Designing a minibinder against an HTH marR-type domain-containing protein

A surface that mixes small nonpolar side chains with charged ones poses two chemical problems at once: a binder must cover the greasy parts closely without leaving the charges short of water or partners. This site, on an HTH marR-type domain-containing protein from Pseudomonadota, is such a surface. All structures here are models, and every verdict on binding comes from calculation rather than experiment.

Target sequence: MTTQSSITTCNCFAIRQAARFVSQLYERHYARAGITAAQFSLLVAIAEAGKAGMAEIAEAMVMDRTTLVRALKPLERDGYVVSEPEGKGSRKLLLTLSASGQQKLSEGVECWKAAQAEYVELVGAERADTLRDMLLAIPTGKAA

Starting binder, 63 residues: DEEVRKEVKKQRKVLRKQYDQWKANGGGDSEEDQEFLNMQIIMNGQLPLMLYLARQERERRNQ

Backbone model:
Amino acid sequence: MTTQSSITTCNCFAIRQAARFVSQLYERHYARAGITAAQFSLLVAIAEAGKAGMAEIAEAMVMDRTTLVRALKPLERDGYVVSEPEGKGSRKLLLTLSASGQQKLSEGVECWKAAQAEYVELVGAERADTLRDMLLAIPTGKAA
Amino acid sequence: DEEVRKEVKKQRKVLRKQYDQWKANGGGDSEEDQEFLNMQIIMNGQLPLMLYLARQERERRNQ
Repeated sequence: MTTQSSITTCNCFAIRQAARFVSQLYERHYARAGITAAQFSLLVAIAEAGKAGMAEIAEAMVMDRTTLVRALKPLERDGYVVSEPEGKGSRKLLLTLSASGQQKLSEGVECWKAAQAEYVELVGAERADTLRDMLLAIPTGKAA
Repeated sequence: DEEVRKEVKKQRKVLRKQYDQWKANGGGDSEEDQEFLNMQIIMNGQLPLMLYLARQERERRNQ
């Protein structure tokens, strides 16, 4: 038995390889809507929050405001996200989806559903559920 | 639903601990950090997605 020399016994390698593969699978689906997974995530976060400020969305997404502003630039440029000051002279921006942004969100949801279905086809529904539960448990500690 | 909200709250705590640890280890917003930050956006976006889908399903059932 030579498991010490096999890259397949490295837990980090196995998890990172699977994450990269699955990430690319989902990105292929989002590409049909002309967006990335990150852009879809931002559209969803804005829609779910309603008319919310940059700080509220950044906190809800556990990220720095600077990172959020930078990531939003393409969505604002393409007309999906509208931002405006809360009031005159305010540094607080309020964010909403435009009509085309809402349409893009709907397209992204369908892409996400298709990616979910492809993943389940690859691994099987029972295995997909079991693997997901096991992976989510890792950062919360071990089953007793 | 309530079950979805509880799971979102639980996963949010996990994501916050991981982000805080990354920052404590020297994480920032450099070019080298952008892959991590992009993945953070993707991962954390799953939380509002679950809430959004639960809301859509509730609205569908009320028709």

Each round makes substitutions in the binder and is compared with the baseline, the best design up to that point.

Round 1 is Q11V/Y19W. In the binder's first helix, Gln11 grazes target Leu136, while Tyr19 rests on target Val62 and Met63 and hydrogen-bonds to the side chain and backbone of Asp64. The pair is predicted to be strongly deleterious. Val11 makes no lasting contact and Trp19 only leans on Asp64, so the lost hydrogen bonds are a plausible cause.

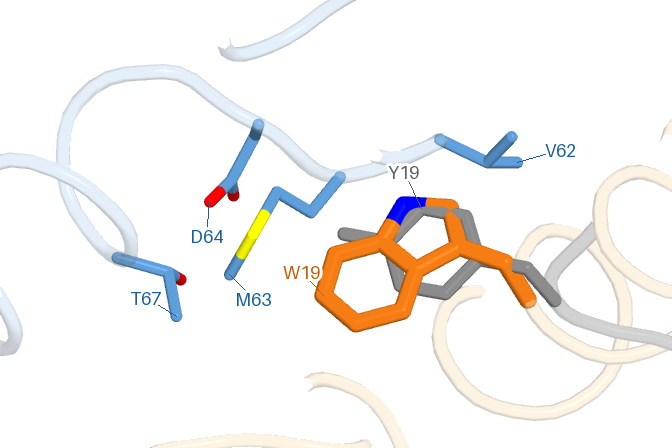
Y19W beside target Val62, Met63 and Asp64, with the old side chain gray, the new one orange and target residues blue. Each close-up shows one of several predicted models, with close polar atoms joined by dashes; some don't hold up in repeat predictions, and the text doesn't count them.

Round 2, Y19M, changes only that tyrosine on the target's Val62–Asp64 loop. The modelled interaction gets weaker. Methionine merely brushes Val62, suggesting that the loop needs the ring's packing, the hydroxyl's hydrogen bonding, or both.

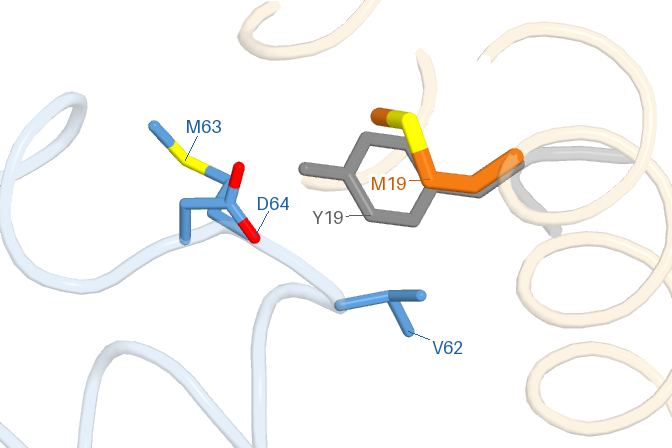
Y19M beside target Val62, Met63 and Asp64.

Round 3 brings I41M/R55N to the second helix, where Ile41 nestles against target Ala38, Leu42 and Met63, and Arg55 forms a salt bridge with target Glu48. The prediction is deleterious. Met41 keeps its neighbors and adds target Ala71 and Ser41, but Asn55 loses Glu48. The missing charge pair may outweigh the extra packing.

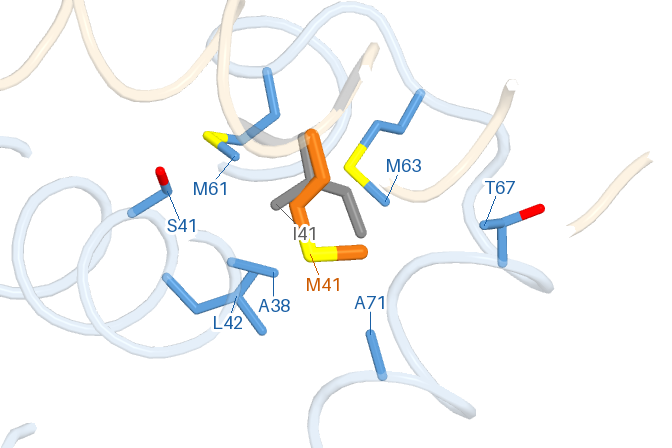
I41M among target Ala38, Ser41, Leu42, Met63 and Ala71.

Round 4, M39E, replaces a second-helix methionine that has no stable target contact. It is predicted to be beneficial and enters the baseline. Glu39 has no partner either, although binder Gln40 now meets target Met63. Glutamate may suit an exposed position better, but the contacts do not explain the gain.

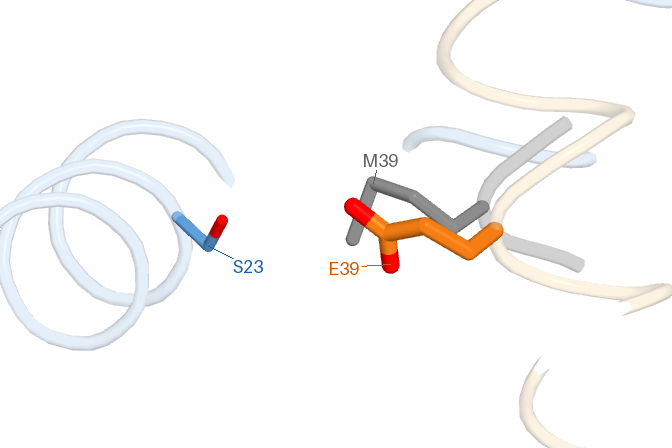
M39E with target Ser23.

Round 5 is I42H/R55E. Binder Ile42 covers target Ala37 and Ala38, and Arg55 pairs with target Glu48. The modelled interaction gets much weaker. His42 gives up Ala38 and Glu55 finds no partner. A polar ring on a nonpolar patch and a charge reversal near an acid could both contribute.

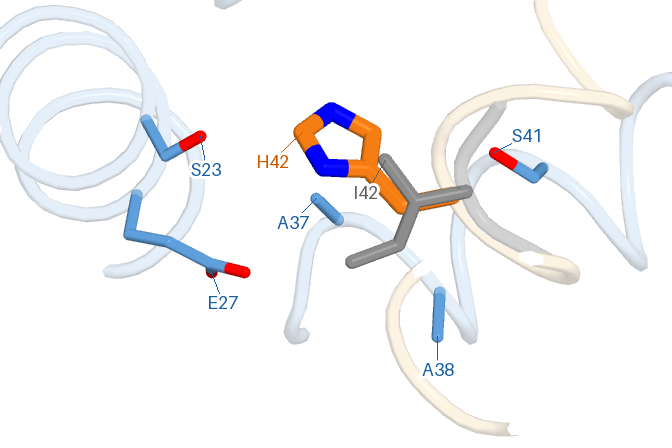
I42H near target Ala37, Ala38 and Ser41.

In round 6, I41S/G45Y, binder Ile41 starts against target Ala38, Leu42 and Met63, and Gly45 lightly touches target Ser41 and Met61. The predicted effect is severely deleterious. No reliable binding arrangement emerges, so new contacts cannot be read. Serine removes nonpolar bulk, while tyrosine may crowd a close approach between helices.

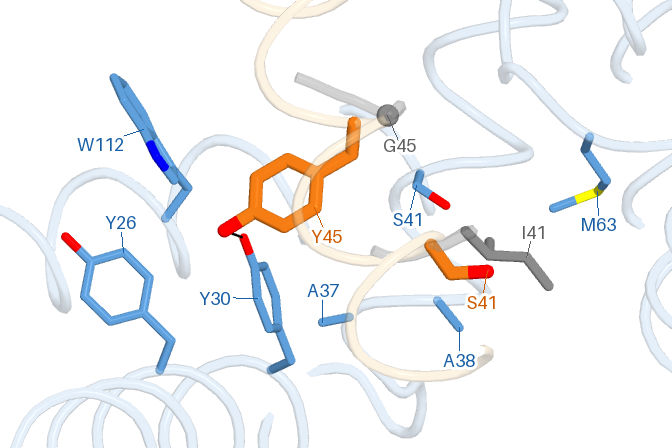
I41S/G45Y with target Ala37, Ala38, Ser41, Met63 and Trp112.

Round 7 tries L15V/L51K. Binder Leu15 skims target Val62, and Leu51 lies against target Glu48. The result is predicted to be neutral, and neither substitution is kept. Val15 sits more snugly on Val62, while Lys51 touches Glu48 without a salt bridge. Opposite charges evidently need not pair just because they are neighbors.

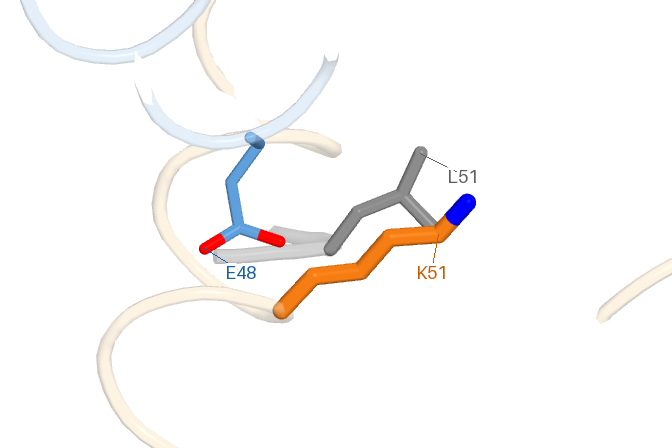
L51K beside target Glu48.

Round 8, L51E/R55H, alters binder residues that both meet target Glu48, leucine by packing and arginine by charge. Modelled binding weakens. His55 offers a hydrogen bond in place of the salt bridge, and Glu51 sets a negative charge beside Glu48, which probably repels it.

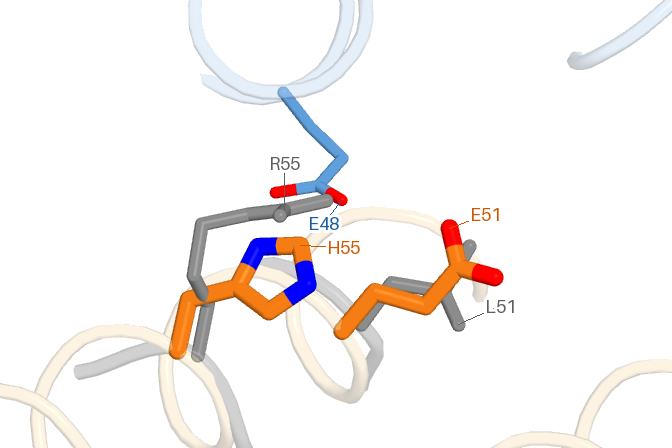
L51E/R55H beside target Glu48.

Round 9 is Q11Y/D29Q. Binder Gln11 just reaches target Leu136, and Asp29, in the loop between the helices, forms a salt bridge with target Arg70. The pair is predicted to be strongly deleterious. Tyr11 settles onto Leu136, but neutral Gln29 lets go of Arg70. That loss is a likely cost, though the tyrosine may share the blame.

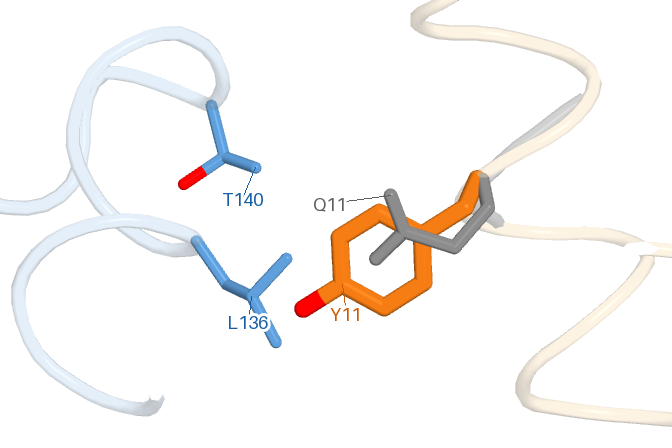
Q11Y near target Leu136 and Thr140.

Round 10, Y52R, replaces a second-helix ring lying on target Val44 and Leu105. The modelled interaction gets weaker. Arg52 gains a salt bridge with target Glu48 but leaves those nonpolar residues, and the new charge pair apparently cannot repay the lost packing.

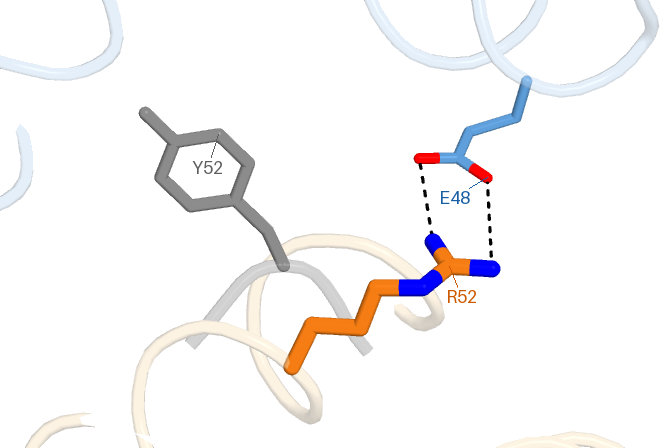
Y52R beside target Glu48, with the old binder laid onto the new pose.

Round 11 combines Q34E/P48Q in the second helix. Gln34 grazes target Arg70, and Pro48 contacts target Val44, Ala45 and Glu48. The pair is predicted to be beneficial, and both join Glu39 in the baseline. Glu34 has no lasting partner and Gln48 keeps only Ala45, so their contacts do not explain the gain. Replacing proline restores a backbone NH and may steady the helix, but that substitution is not tested alone.

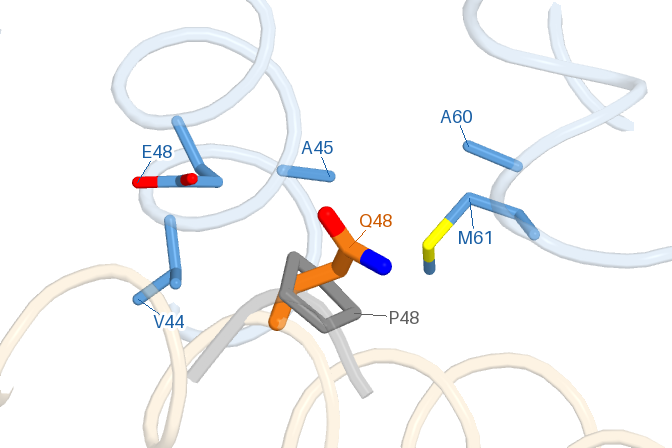
P48Q near target Val44, Ala45 and Glu48.

Round 12, I41V, trims a carbon from the binder side chain facing target Ala38, Leu42 and Met63. The prediction is deleterious. Val41 retains these neighbors and adds target Met61, while binder Tyr19 loses its hydrogen bond to the target Asp64 backbone. Valine may fill the hollow less completely, even with more neighbors.

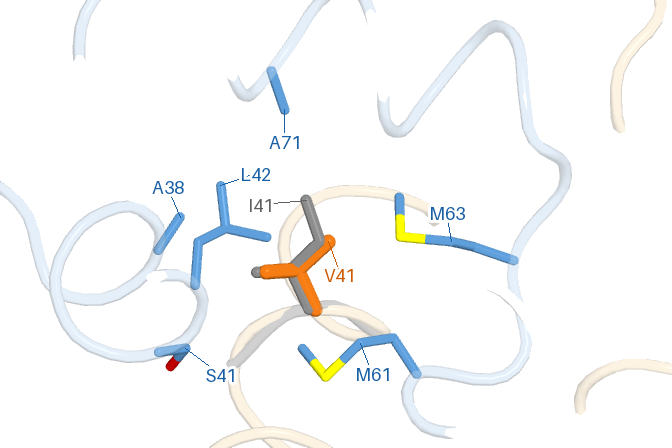
I41V among target Ala38, Leu42, Met61 and Met63.

Round 13 is I42V/G45N. Binder Ile42 rests on target Ala37 and Ala38, and Gly45 lies lightly against target Ser41, Val44 and Met61. Predicted binding falls sharply. The model again finds no dependable placement. As in round 6, position 45 gains a side chain, which hints at too little room, but both rounds also shrink an isoleucine.

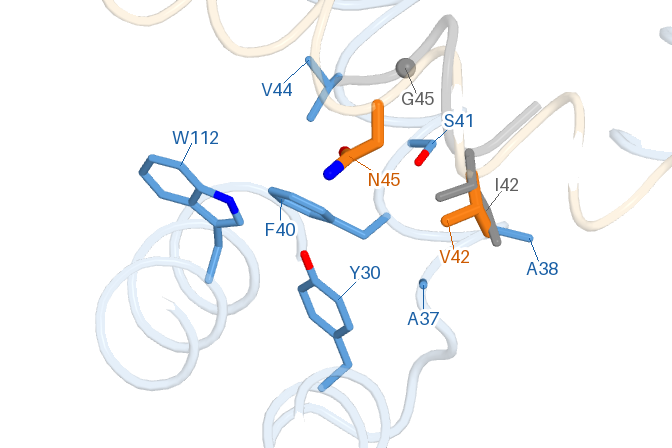
I42V/G45N with target Ala37, Ala38, Ser41 and Val44.

Round 14 makes Y19F/L51A. Binder Tyr19 holds the target's Val62–Asp64 loop, and Leu51 touches target Glu48. The modelled interaction gets far weaker. Phe19 still covers Val62 and Met63 and Ala51 still meets Glu48, but the hydrogen bonds to Asp64 vanish. This points to the hydroxyl, which tryptophan and methionine also lack, although the smaller Ala51 may contribute.

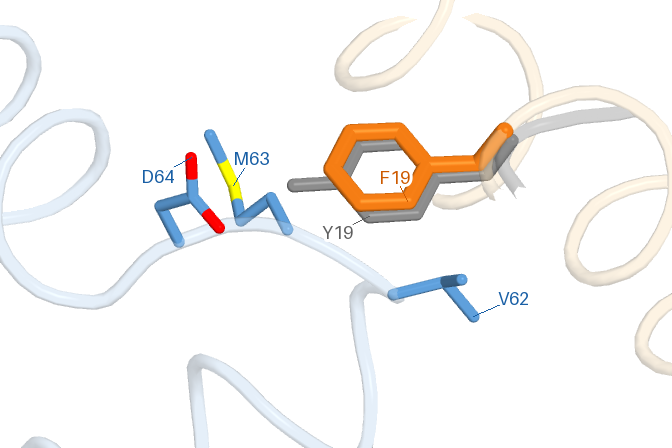
Y19F beside target Val62, Met63 and Asp64.

In round 15, Q18F/I42S, binder Gln18 starts at the edge of target Pro139, with Ile42 on target Ala37 and Ala38. The pair is predicted to be highly deleterious. Phe18 finds no stable contact, and Ser42 exchanges the packing for a hydrogen bond to the Ala38 backbone. The alanine patch seems to need nonpolar cover.

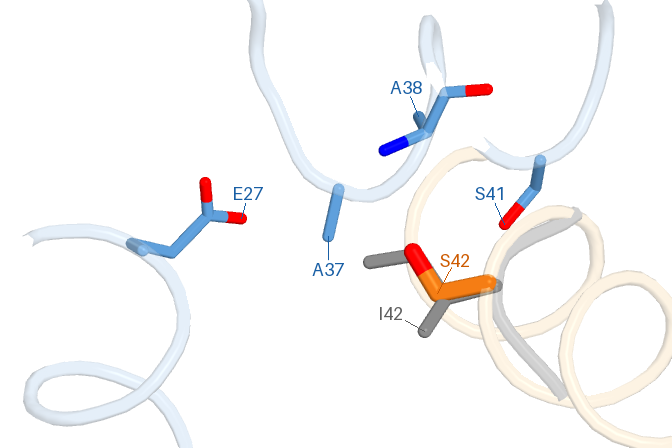
I42S near target Ala37, Ala38 and Ser41.

Round 16 is Q40L/Q48A. Binder Gln40 hydrogen-bonds to the target Val62 backbone and leans on Met63, while Gln48 touches target Ala45. Modelled binding gets weaker. Leu40 contacts Val62 without the hydrogen bond, Ala48 shifts to target Val44, and binder Tyr19 loses its bond to the target Asp64 side chain. A looser polar hold on the loop may be responsible.

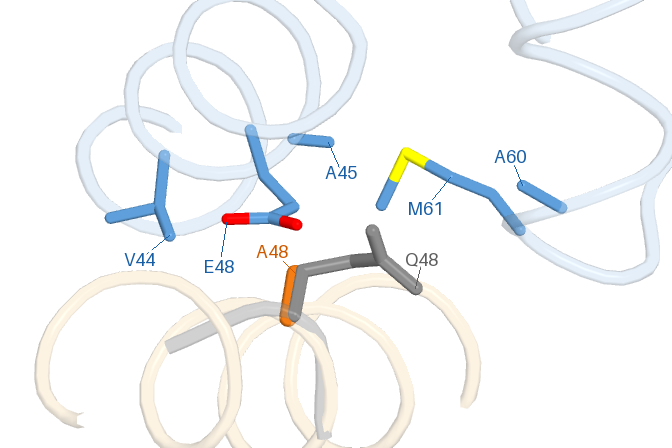
Q48A near target Val44, Ala45 and Glu48.

Round 17, N44L, replaces a second-helix asparagine that touches target Met61 and Val62 and hydrogen-bonds to the Met61 backbone. It is predicted to be neutral, so the baseline stands. Leu44 keeps both neighbors, and its nonpolar surface perhaps just offsets the lost hydrogen bond.

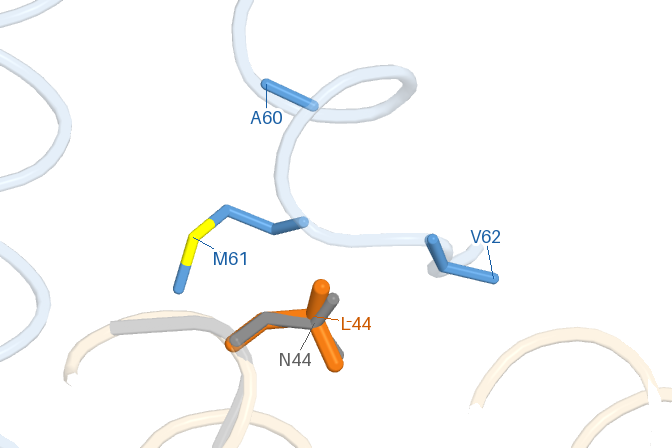
N44L beside target Ala60, Met61 and Val62.

Round 18 is E34Q/N44L. Binder Glu34 has no lasting contact, and Asn44 again starts against target Met61 and Val62. The modelled interaction gets stronger, and both substitutions are kept. Leu44 sits as in round 17, Gln34 brushes target Arg70, and binder Asp29 gains a hydrogen bond to target Thr67 while nearing the like-charged Asp64. Since N44L alone is predicted to be neutral, restoring Gln34 makes the difference, at least alongside Leu44. Removing a negative charge may help the binder's loop settle.

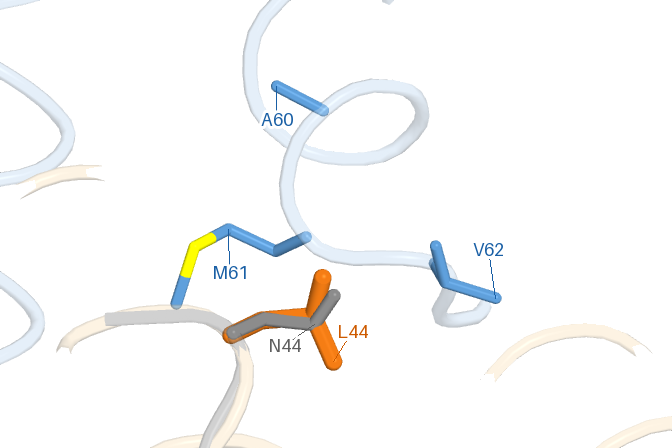
N44L with target Ala60, Met61 and Val62.

This is the best design overall. It carries M39E/N44L/P48Q relative to the start and is predicted to bind far more strongly, with a confidently modelled interface.

Final binder: DEEVRKEVKKQRKVLRKQYDQWKANGGGDSEEDQEFLNEQIIMLGQLQLMLYLARQERERRNQ

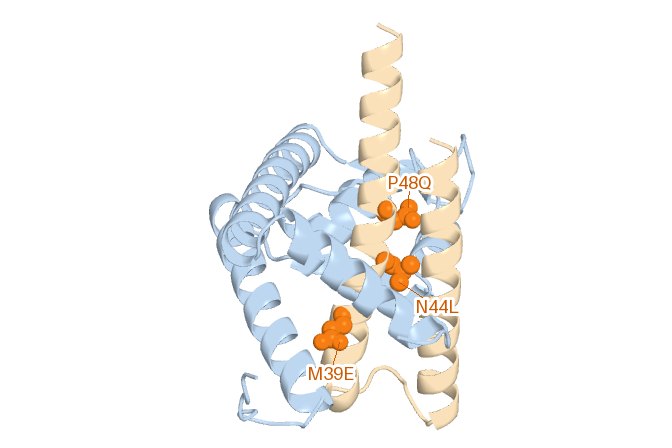
The whole final complex, with the target pale blue, the binder pale orange and side chains that differ from the start as orange spheres.

The predictions favor a closely fitted nonpolar center on the binder's second helix: Ile41 against target Ala38, Leu42 and Met63, Ile42 over Ala37 and Ala38, and Tyr52 near Leu105. Keeping glycine at binder position 45 looks prudent. Binder Leu49 and Leu53 also cover target Trp112, but neither is varied here.

Around that center, the models favor specific polar partners: binder Tyr19 and probably Gln40 for the target's Val62–Asp64 loop, Asp29 for target Arg70, and Arg55 for target Glu48. The evidence for Gln40, Asp29 and Arg55 comes only from paired substitutions. The preferred combination also has Glu39, Gln48 in place of proline, and Leu44 together with Gln34. The predictions argue against removing the Tyr19 hydroxyl, shrinking the central isoleucines or making them polar, placing acids beside target Glu48, and trading the Tyr52 ring for an extra salt bridge.